The target is a DUF4878 domain-containing protein from Clostridium tyrobutyricum. Its site combines strands and loops with a helical segment, mixing aromatic, small and charged residues. The starting design, a helical minibinder of 82 residues, meets it with helices 1 and 2.

Target sequence: MKGFDILIKNKKYILFVTIFIFTFVFTSCNKNTQNSNIDRNEIYTIVKESFLTQSGYSNEISKHMSEAVFNNINVYKVYSLNDKQYKKPVKINLDLKQKSQETKNGTTYENMIYSITIKDSQNKTISGSCDVPVKFTIQAANDTWYITNKEEPA

Starting binder sequence: SLEEELEALKEKLKKKFRYFFRGQHKNASPADKEIAEENFAILKEIEDNVDSFTEEDYEEAIEAVKEMLVIIEKILAKAAAQ

Computed backbone of the complex, before any changes:
Amino acid sequence: MKGFDILIKNKKYILFVTIFIFTFVFTSCNKNTQNSNIDRNEIYTIVKESFLTQSGYSNEISKHMSEAVFNNINVYKVYSLNDKQYKKPVKINLDLKQKSQETKNGTTYENMIYSITIKDSQNKTISGSCDVPVKFTIQAANDTWYITNKEEPA
Amino acid sequence: SLEEELEALKEKLKKKFRYFFRGQHKNASPADKEIAEENFAILKEIEDNVDSFTEEDYEEAIEAVKEMLVIIEKILAKAAAQ
């Protein structure tokens, strides 16, 4: 497989060229525009727990999210982490950022970006996703909220 | 621009890796899994350092992402055929 050998050699060049600039980029926090009574910190917390939990679709998560959405974001449902070729235990790193929230006709849309890095016990990267934009559809009712849908690029 | 070209190519590559790790991974040979894993790690290095790229860095990253796209597409095709 000649293409694979070439890429392995090119990895050295990319790593050598790209790595070692101590550049600090100042980013401003964008202000939040909130058009609803839904607590954005609570949404973030439930979504983060739903990505990372090993306890499955718990009673607490079920108060705020459909099982379909849970199964489509939970790392233990989405990735093949039990493959015997992987050296266990695996380590999962989630970077989850809230981008914006919109409310239209009682329906709230929470836009986030997530990255997942999965490493084996020897710190080798074995799986993940980079910078995936995701939109959660949230229904507000009385004093609570519920995620009914998730959209992300194919 | 080089920035726009790299971003478009990276987006294509990210989609191929998502499709691979979330679906076709189980059908791939151990060797192909390892190559995909190594190439995904290279994409993460590009992402982590892109804010500091020179023009030469962009050119090299563009070539690397193009090569990784060819490779992941071949891996996906083999996994689909079993």
């Amino acid at each position: 497989m000649k293409g694979f050998d070439i890429l392995i050699k090119n990895k050295k060049y990319i790593l050598f060229v790209t790595i070692f600039i101590f550049t600090f980029v100042f980013t401003s926090c964008n202000k939040n525009t909130q058009n609803s009574n839904i607590d954005r910190n609570e949404i973030y917390t439930i979504v983060k727990e739903s990505f990372l939990t090993q306890s499955g679709y718990s009673n607490e998560i079920s108060k705020h999210m459909s099982e379909a959405v849970f199964n489509n974001i939970n790392v233990y449902k989405v990735y093949s982490l039990n493959d015997k070729q992987y050296k266990k235990p695996v380590k999962i790193n989630l970077d989850l950022k809230q981008k914006s929230q919109e409310t239209k006709n009682g329906t709230t849309y929470e836009n986030m970006i997530y990255s997942i890095t999965i490493k084996d016990s020897q710190n080798k990267t074995i799986s993940g996703s980079c910078d995936v934009p995701v939109k959660f559809t949230i229904q507000a009712a009385n004093d609570t909220w519920y995620i009914t849908n998730k959209e992300e690029p194919a | 621009s080089l920035e726009e070209e790299l971003e478009a190519l990276k987006e294509k590559l990210k989609k191929k890796f998502r499709y691979f790790f979330r679906g076709q991974h189980k059908n791939a040979s151990p060797a192909d899994k390892e190559i995909a894993e190594e190439n995904f790690a290279i994409l993460k290095e590009i992402e982590d350092n892109v804010d500091s790229f020179t023009e030469e860095d962009y050119e090299e990253a563009i070539e690397a992402v193009k090569e990784m796209l060819v490779i992941i597409e071949k891996i996906l095709a083999k996994a689909a055929a079993q």

All structures and binding effects described here come from computation rather than experiment. Swaps always refer to binder positions, and each variant is built from and compared with the baseline, the best design so far.

The K14Y/F40Y variant replaces a lysine that touches target C130 and forms a salt bridge with D131, and a phenylalanine that lies across target T125 and S127 through C130. Engineered into the baseline, the pair is predicted to loosen binding greatly. No reliable bound arrangement emerges. The lost charge or an added hydroxyl in a close fit could be responsible.

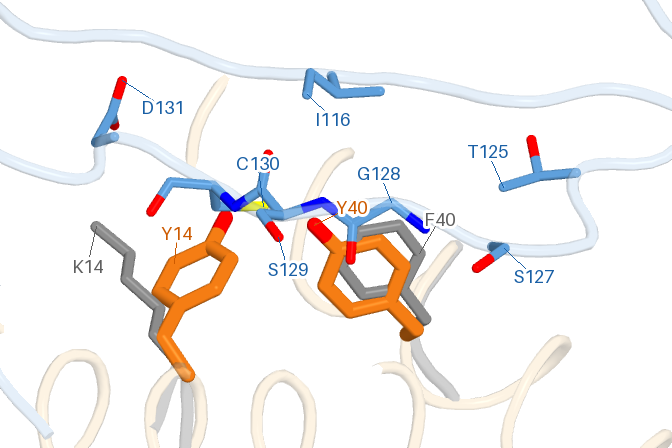
K14Y/F40Y beside target T125 and S127 through D131, with old side chains in gray, new ones in orange and target residues in blue. Each close-up shows one of several predicted models, with close polar atoms joined by dashes; the text counts only contacts that most of the models share.

E47N alters a helix 2 glutamate that sits near the similarly charged target D131. In the prediction, this variant binds much better, and it becomes the baseline. N47 hydrogen bonds to D131, so a neutral amide probably turns repulsion into attraction. The binder also repositions, with its R18 bonding to the backbone of target A154 and its K44 meeting target T117.

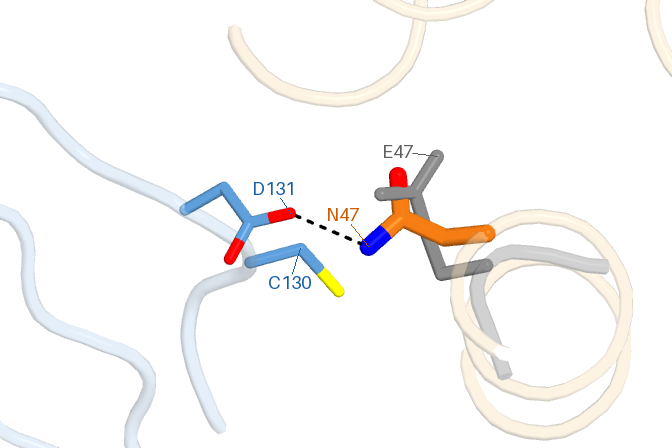
E47N beside target C130 and D131.

R22Q replaces a helix 1 arginine that rests on target V78 and Y79, hydrogen bonds to Y79, Y114 and S129, and pairs with E152. The variant is the weaker predicted binder and is set aside. Glutamine keeps the packing and hydrogen bond partners but not the salt bridge, suggesting that the charge matters. Binder R18 takes up target E152 as the pose adjusts, apparently without making up the loss.

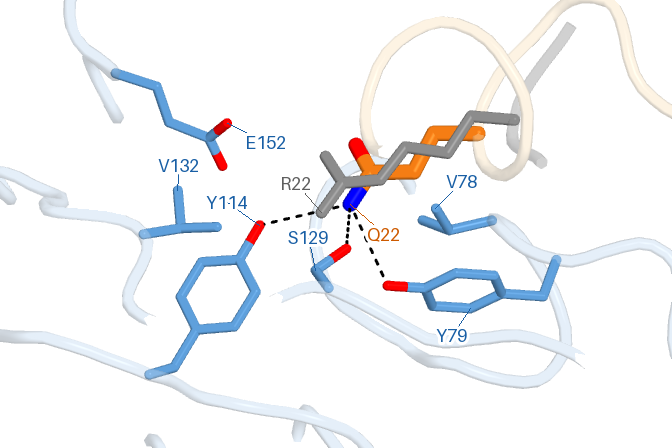
R22Q among target V78, Y79, Y114, S129 and E152.

I46A shortens a helix 2 residue with no persistent target contact. It behaves in the model as a severely compromised binder and is dropped. Alanine also makes no lasting contact, but the binder moves, and target C130 touches binder N47 instead of F40. The isoleucine may support the packing that positions helix 2.

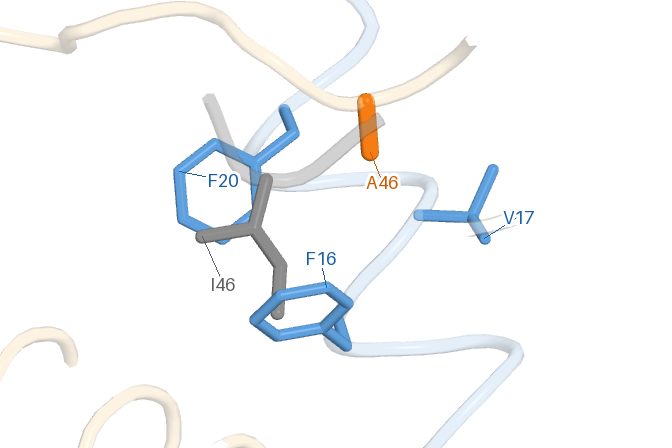
I46A with target F16, V17 and F20.

E37Q/E67K changes a helix 2 glutamate that pairs with target K124 and touches I126, along with a helix 3 glutamate outside the interface. All told, the variant is expected to bind far more weakly and is not kept. Its placement on the target is uncertain. Loss of the salt bridge is a plausible cause, though the charge reversal may contribute.

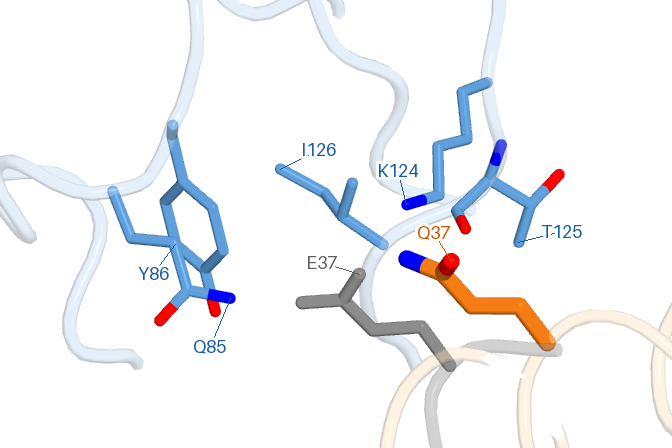
E37Q near target Y86, K124 and I126.

E60I swaps a helix 3 glutamate that does not consistently touch the target. Carrying it, the binder forms a computed interaction far weaker than that of the baseline, which stands. There is no dependable pose to explain this, although a β-branched hydrophobic residue may suit this helix less well.

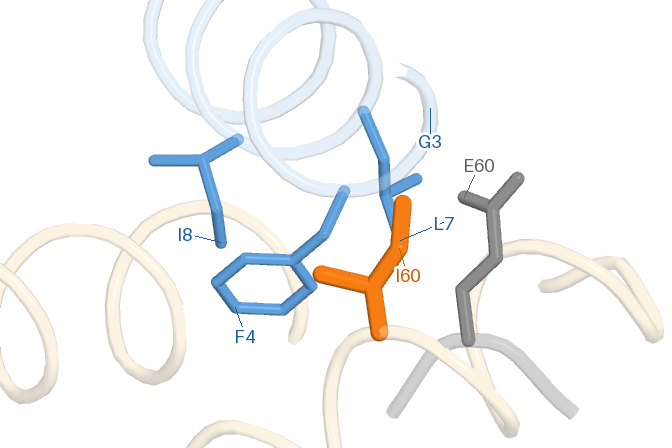
E60I with target F4, L7 and I8.

K33R exchanges a helix 2 lysine that forms a salt bridge with target D83 and leans on Q85. Introduced into the baseline, the swap roughly preserves predicted binding and is not adopted. Arginine retains both contacts and adds a hydrogen bond to Q85, so either positive side chain appears adequate.

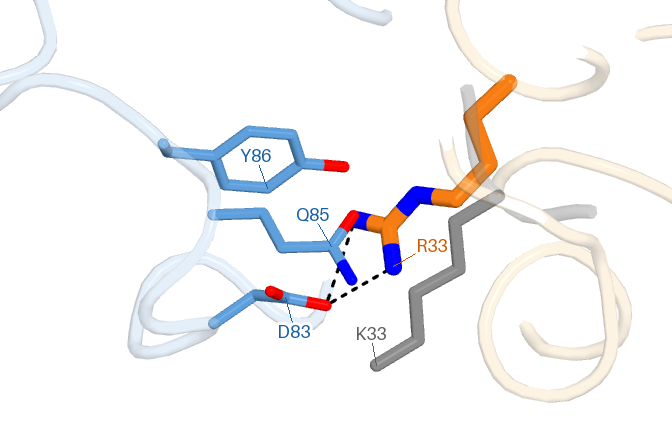
K33R beside target D83, Q85 and Y86.

N49F places an aromatic ring on helix 2, where asparagine has no regular target partner. The modelled result is much worse binding, and N49 stays. The complex has no well-defined arrangement, so contacts do not explain the loss.

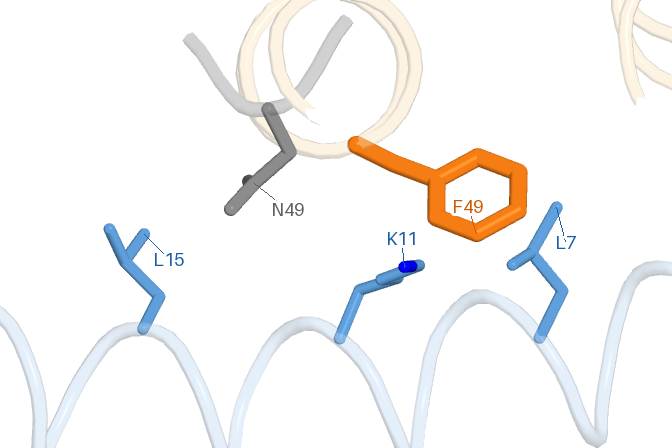
N49F with target L7, K11 and L15.

R18H/G23H alters helix 1, where R18 touches target S129 and V132 and bonds to the A154 backbone, while G23 has no stable contact. The variant is the stronger predicted binder and becomes the baseline. H18 keeps the packing and hydrogen bonds to target S129, E152 and the P153 backbone, whereas H23 only grazes target A154. In the adjusted pose, binder R22 gains a bond to the target N72 backbone and loses one to S129. The compact imidazole at position 18 may fit its polar surroundings well, but neither swap is tested alone.

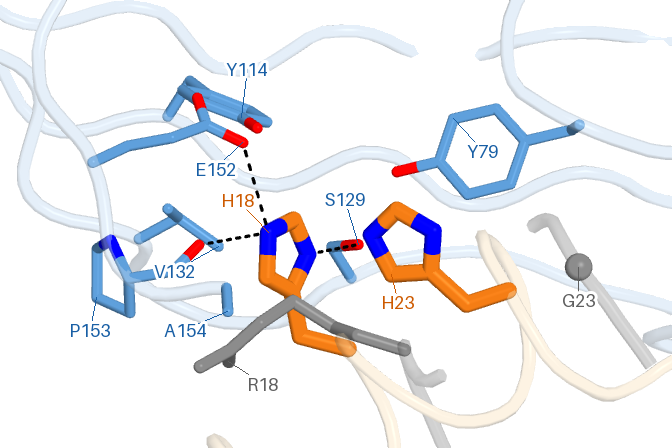
R18H/G23H near target S129, V132, E152, P153 and A154.

F17L/D48R replaces a helix 1 phenylalanine that brushes target G128 and a helix 2 aspartate without a steady partner. It behaves as a greatly impaired binder in the prediction and is discarded. L17 loses the light contact, R48 skims target I21, and binder N47 parts from target C130 and D131. That displacement may account for the decline.

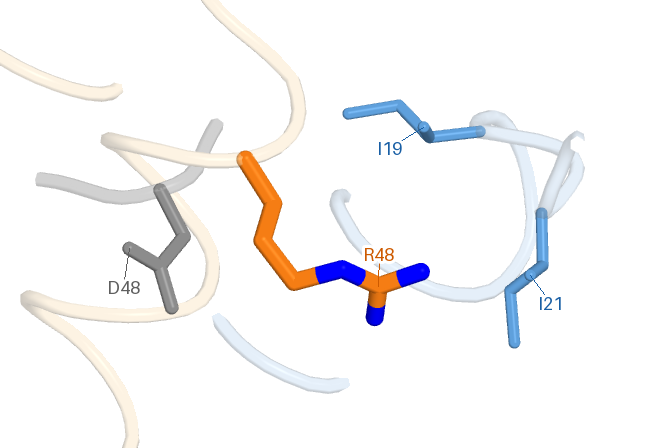
D48R with target I19 and I21.

F21L/E60R changes a helix 1 ring seated against target Y79 and S127, and a glutamate that now lightly touches target N10 and Y13. Overall, predicted binding is far weaker, and the baseline holds. No convincing pose is found. Lost aromatic packing may matter, but E60I suggests that removing the glutamate could be enough.

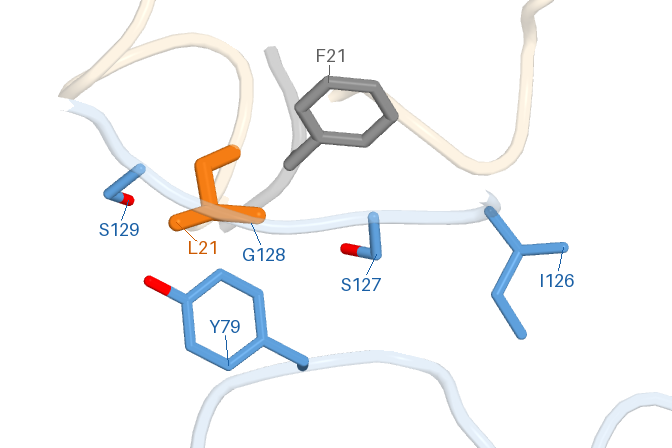
F21L beside target Y79, I126 and S127.

D48L changes the noncontacting helix 2 aspartate by itself. With this swap, the modelled interaction about matches that of the baseline, which is retained. Leucine finds no lasting partner, although binder H25 gains contact with target D83. The negative charge at position 48 seems dispensable.

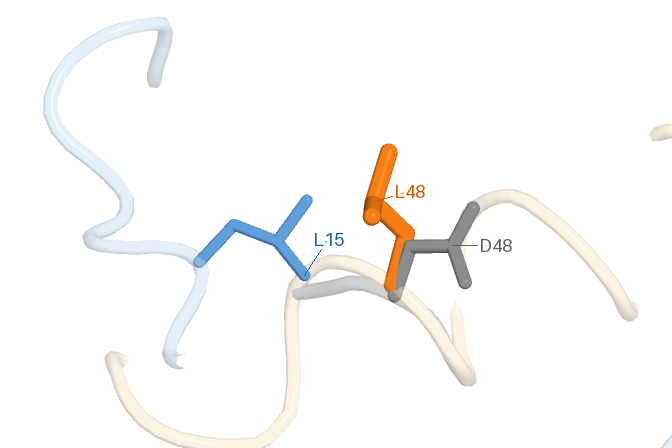
D48L with target L15.

D57V replaces a helix 3 aspartate that also lacks sustained target contact. Built into the baseline, it leaves predicted binding essentially unchanged and is not carried forward. Valine does not engage the target either, and a new contact between binder A41 and target T125 brings no evident benefit.

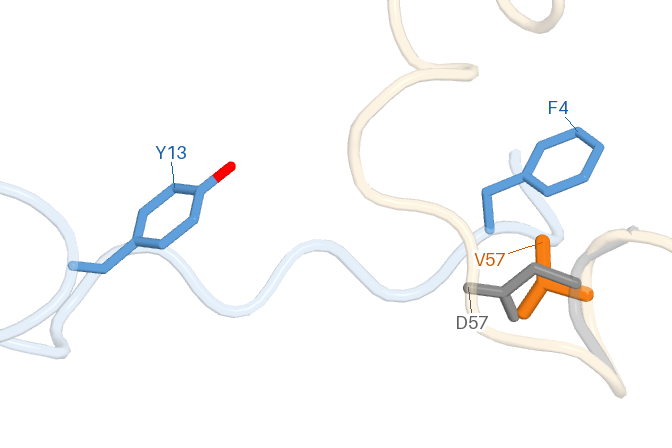
D57V with target F4 and Y13.

H18R/Y19G removes the histidine bonded to target S129, E152 and P153, and the neighbouring tyrosine that rests on target A154. This variant is computed to bind worse and is set aside. Arginine touches S129 and V132 without those hydrogen bonds, and glycine loses the A154 contact. Either loss could matter, as could the tendency of glycine to destabilize helices.

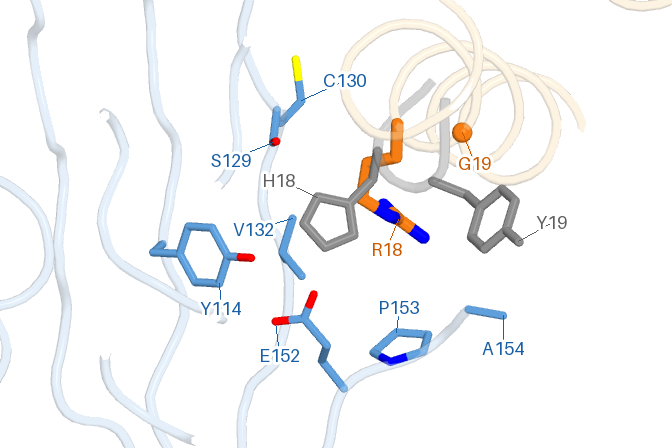
H18R/Y19G near target S129, V132, E152, P153 and A154.

H18M/E45F replaces the same hydrogen-bonding histidine and a helix 2 glutamate lying against target L15. The variant is by far the weaker predicted binder and is not kept. Methionine retains only target V132, phenylalanine leaves L15, and binder R22 and E37 lose bonds to the target N72 backbone and Y86, respectively. This fits a preference for polar bonding at position 18, though E45F may share responsibility.

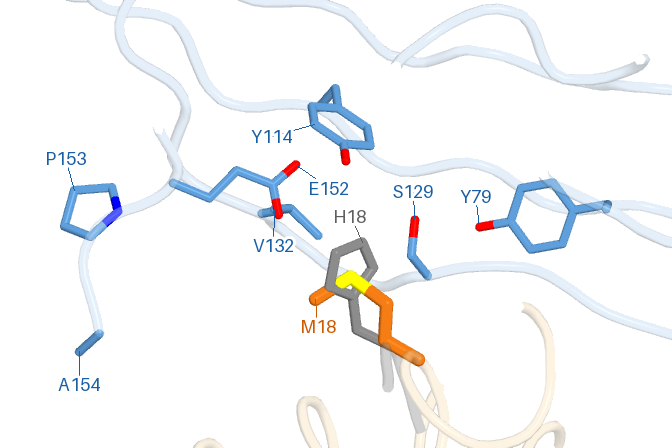
H18M among target S129, V132, E152 and P153.

T54V alters a binder loop threonine with no consistent target contact. The model treats it as a heavily compromised binder, so T54 remains. No clear binding mode emerges. Valine is similar in size but lacks the hydroxyl, which may stabilize the turn into helix 3.

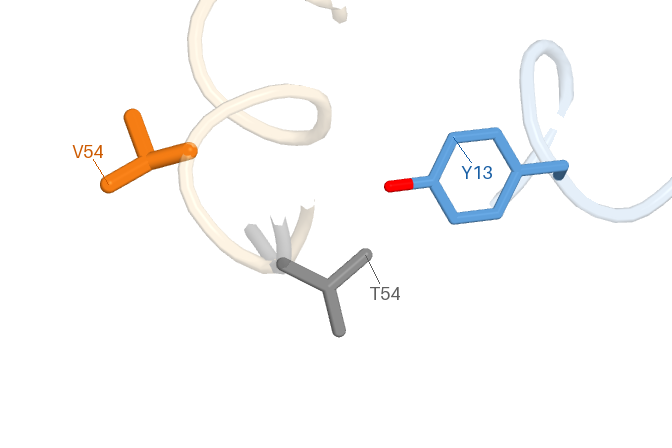
T54V with target Y13.

E37W/F40R changes two helix 2 residues, with E37 engaging target Y86, K124 and I126, and F40 covering target T125 and S127 through S129. Taken together, the swaps are predicted to weaken binding sharply and are rejected. The binder cannot be placed with confidence. Removing a salt bridge and putting a charge where a ring lay are both plausible causes.

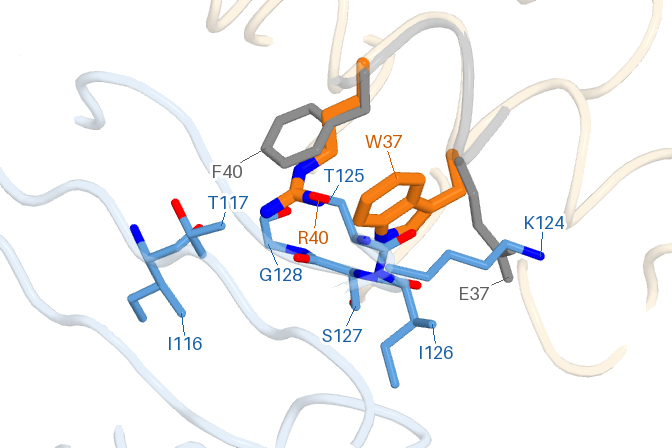
E37W/F40R beside target K124 through G128.

The best design overall carries R18H/G23H/E47N. It is predicted to bind far better than the starting design, and its interface is modelled with confidence.

Final binder sequence: SLEEELEALKEKLKKKFHYFFRHQHKNASPADKEIAEENFAILKEINDNVDSFTEEDYEEAIEAVKEMLVIIEKILAKAAAQ

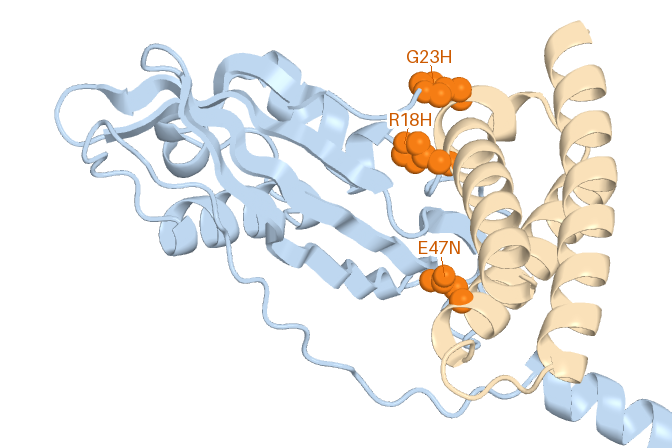
The whole final complex, with the target in pale blue, the binder in pale orange and the R18H/G23H/E47N side chains as orange spheres.

The predictions favor a binder that complements the target's charges. The clearest preferences are a neutral hydrogen-bonding residue at position 47, facing target D131, and arginine over glutamine at 22, facing target E152. Lysine and arginine serve equally at 33, opposite target D83. Support for the other main contacts comes only from paired swaps: histidine at 18, introduced with H23, for target S129, E152 and P153; lysine at 14 for target D131; glutamate at 37 for target K124; and phenylalanines at 21 and 40 against target Y79 and the stretch from T125 to S129.

The predictions disfavor an acid beside target D131 and the removal of established salt bridges. They also argue for keeping binder I46, N49, T54 and E60, where single swaps are very costly despite little direct target contact.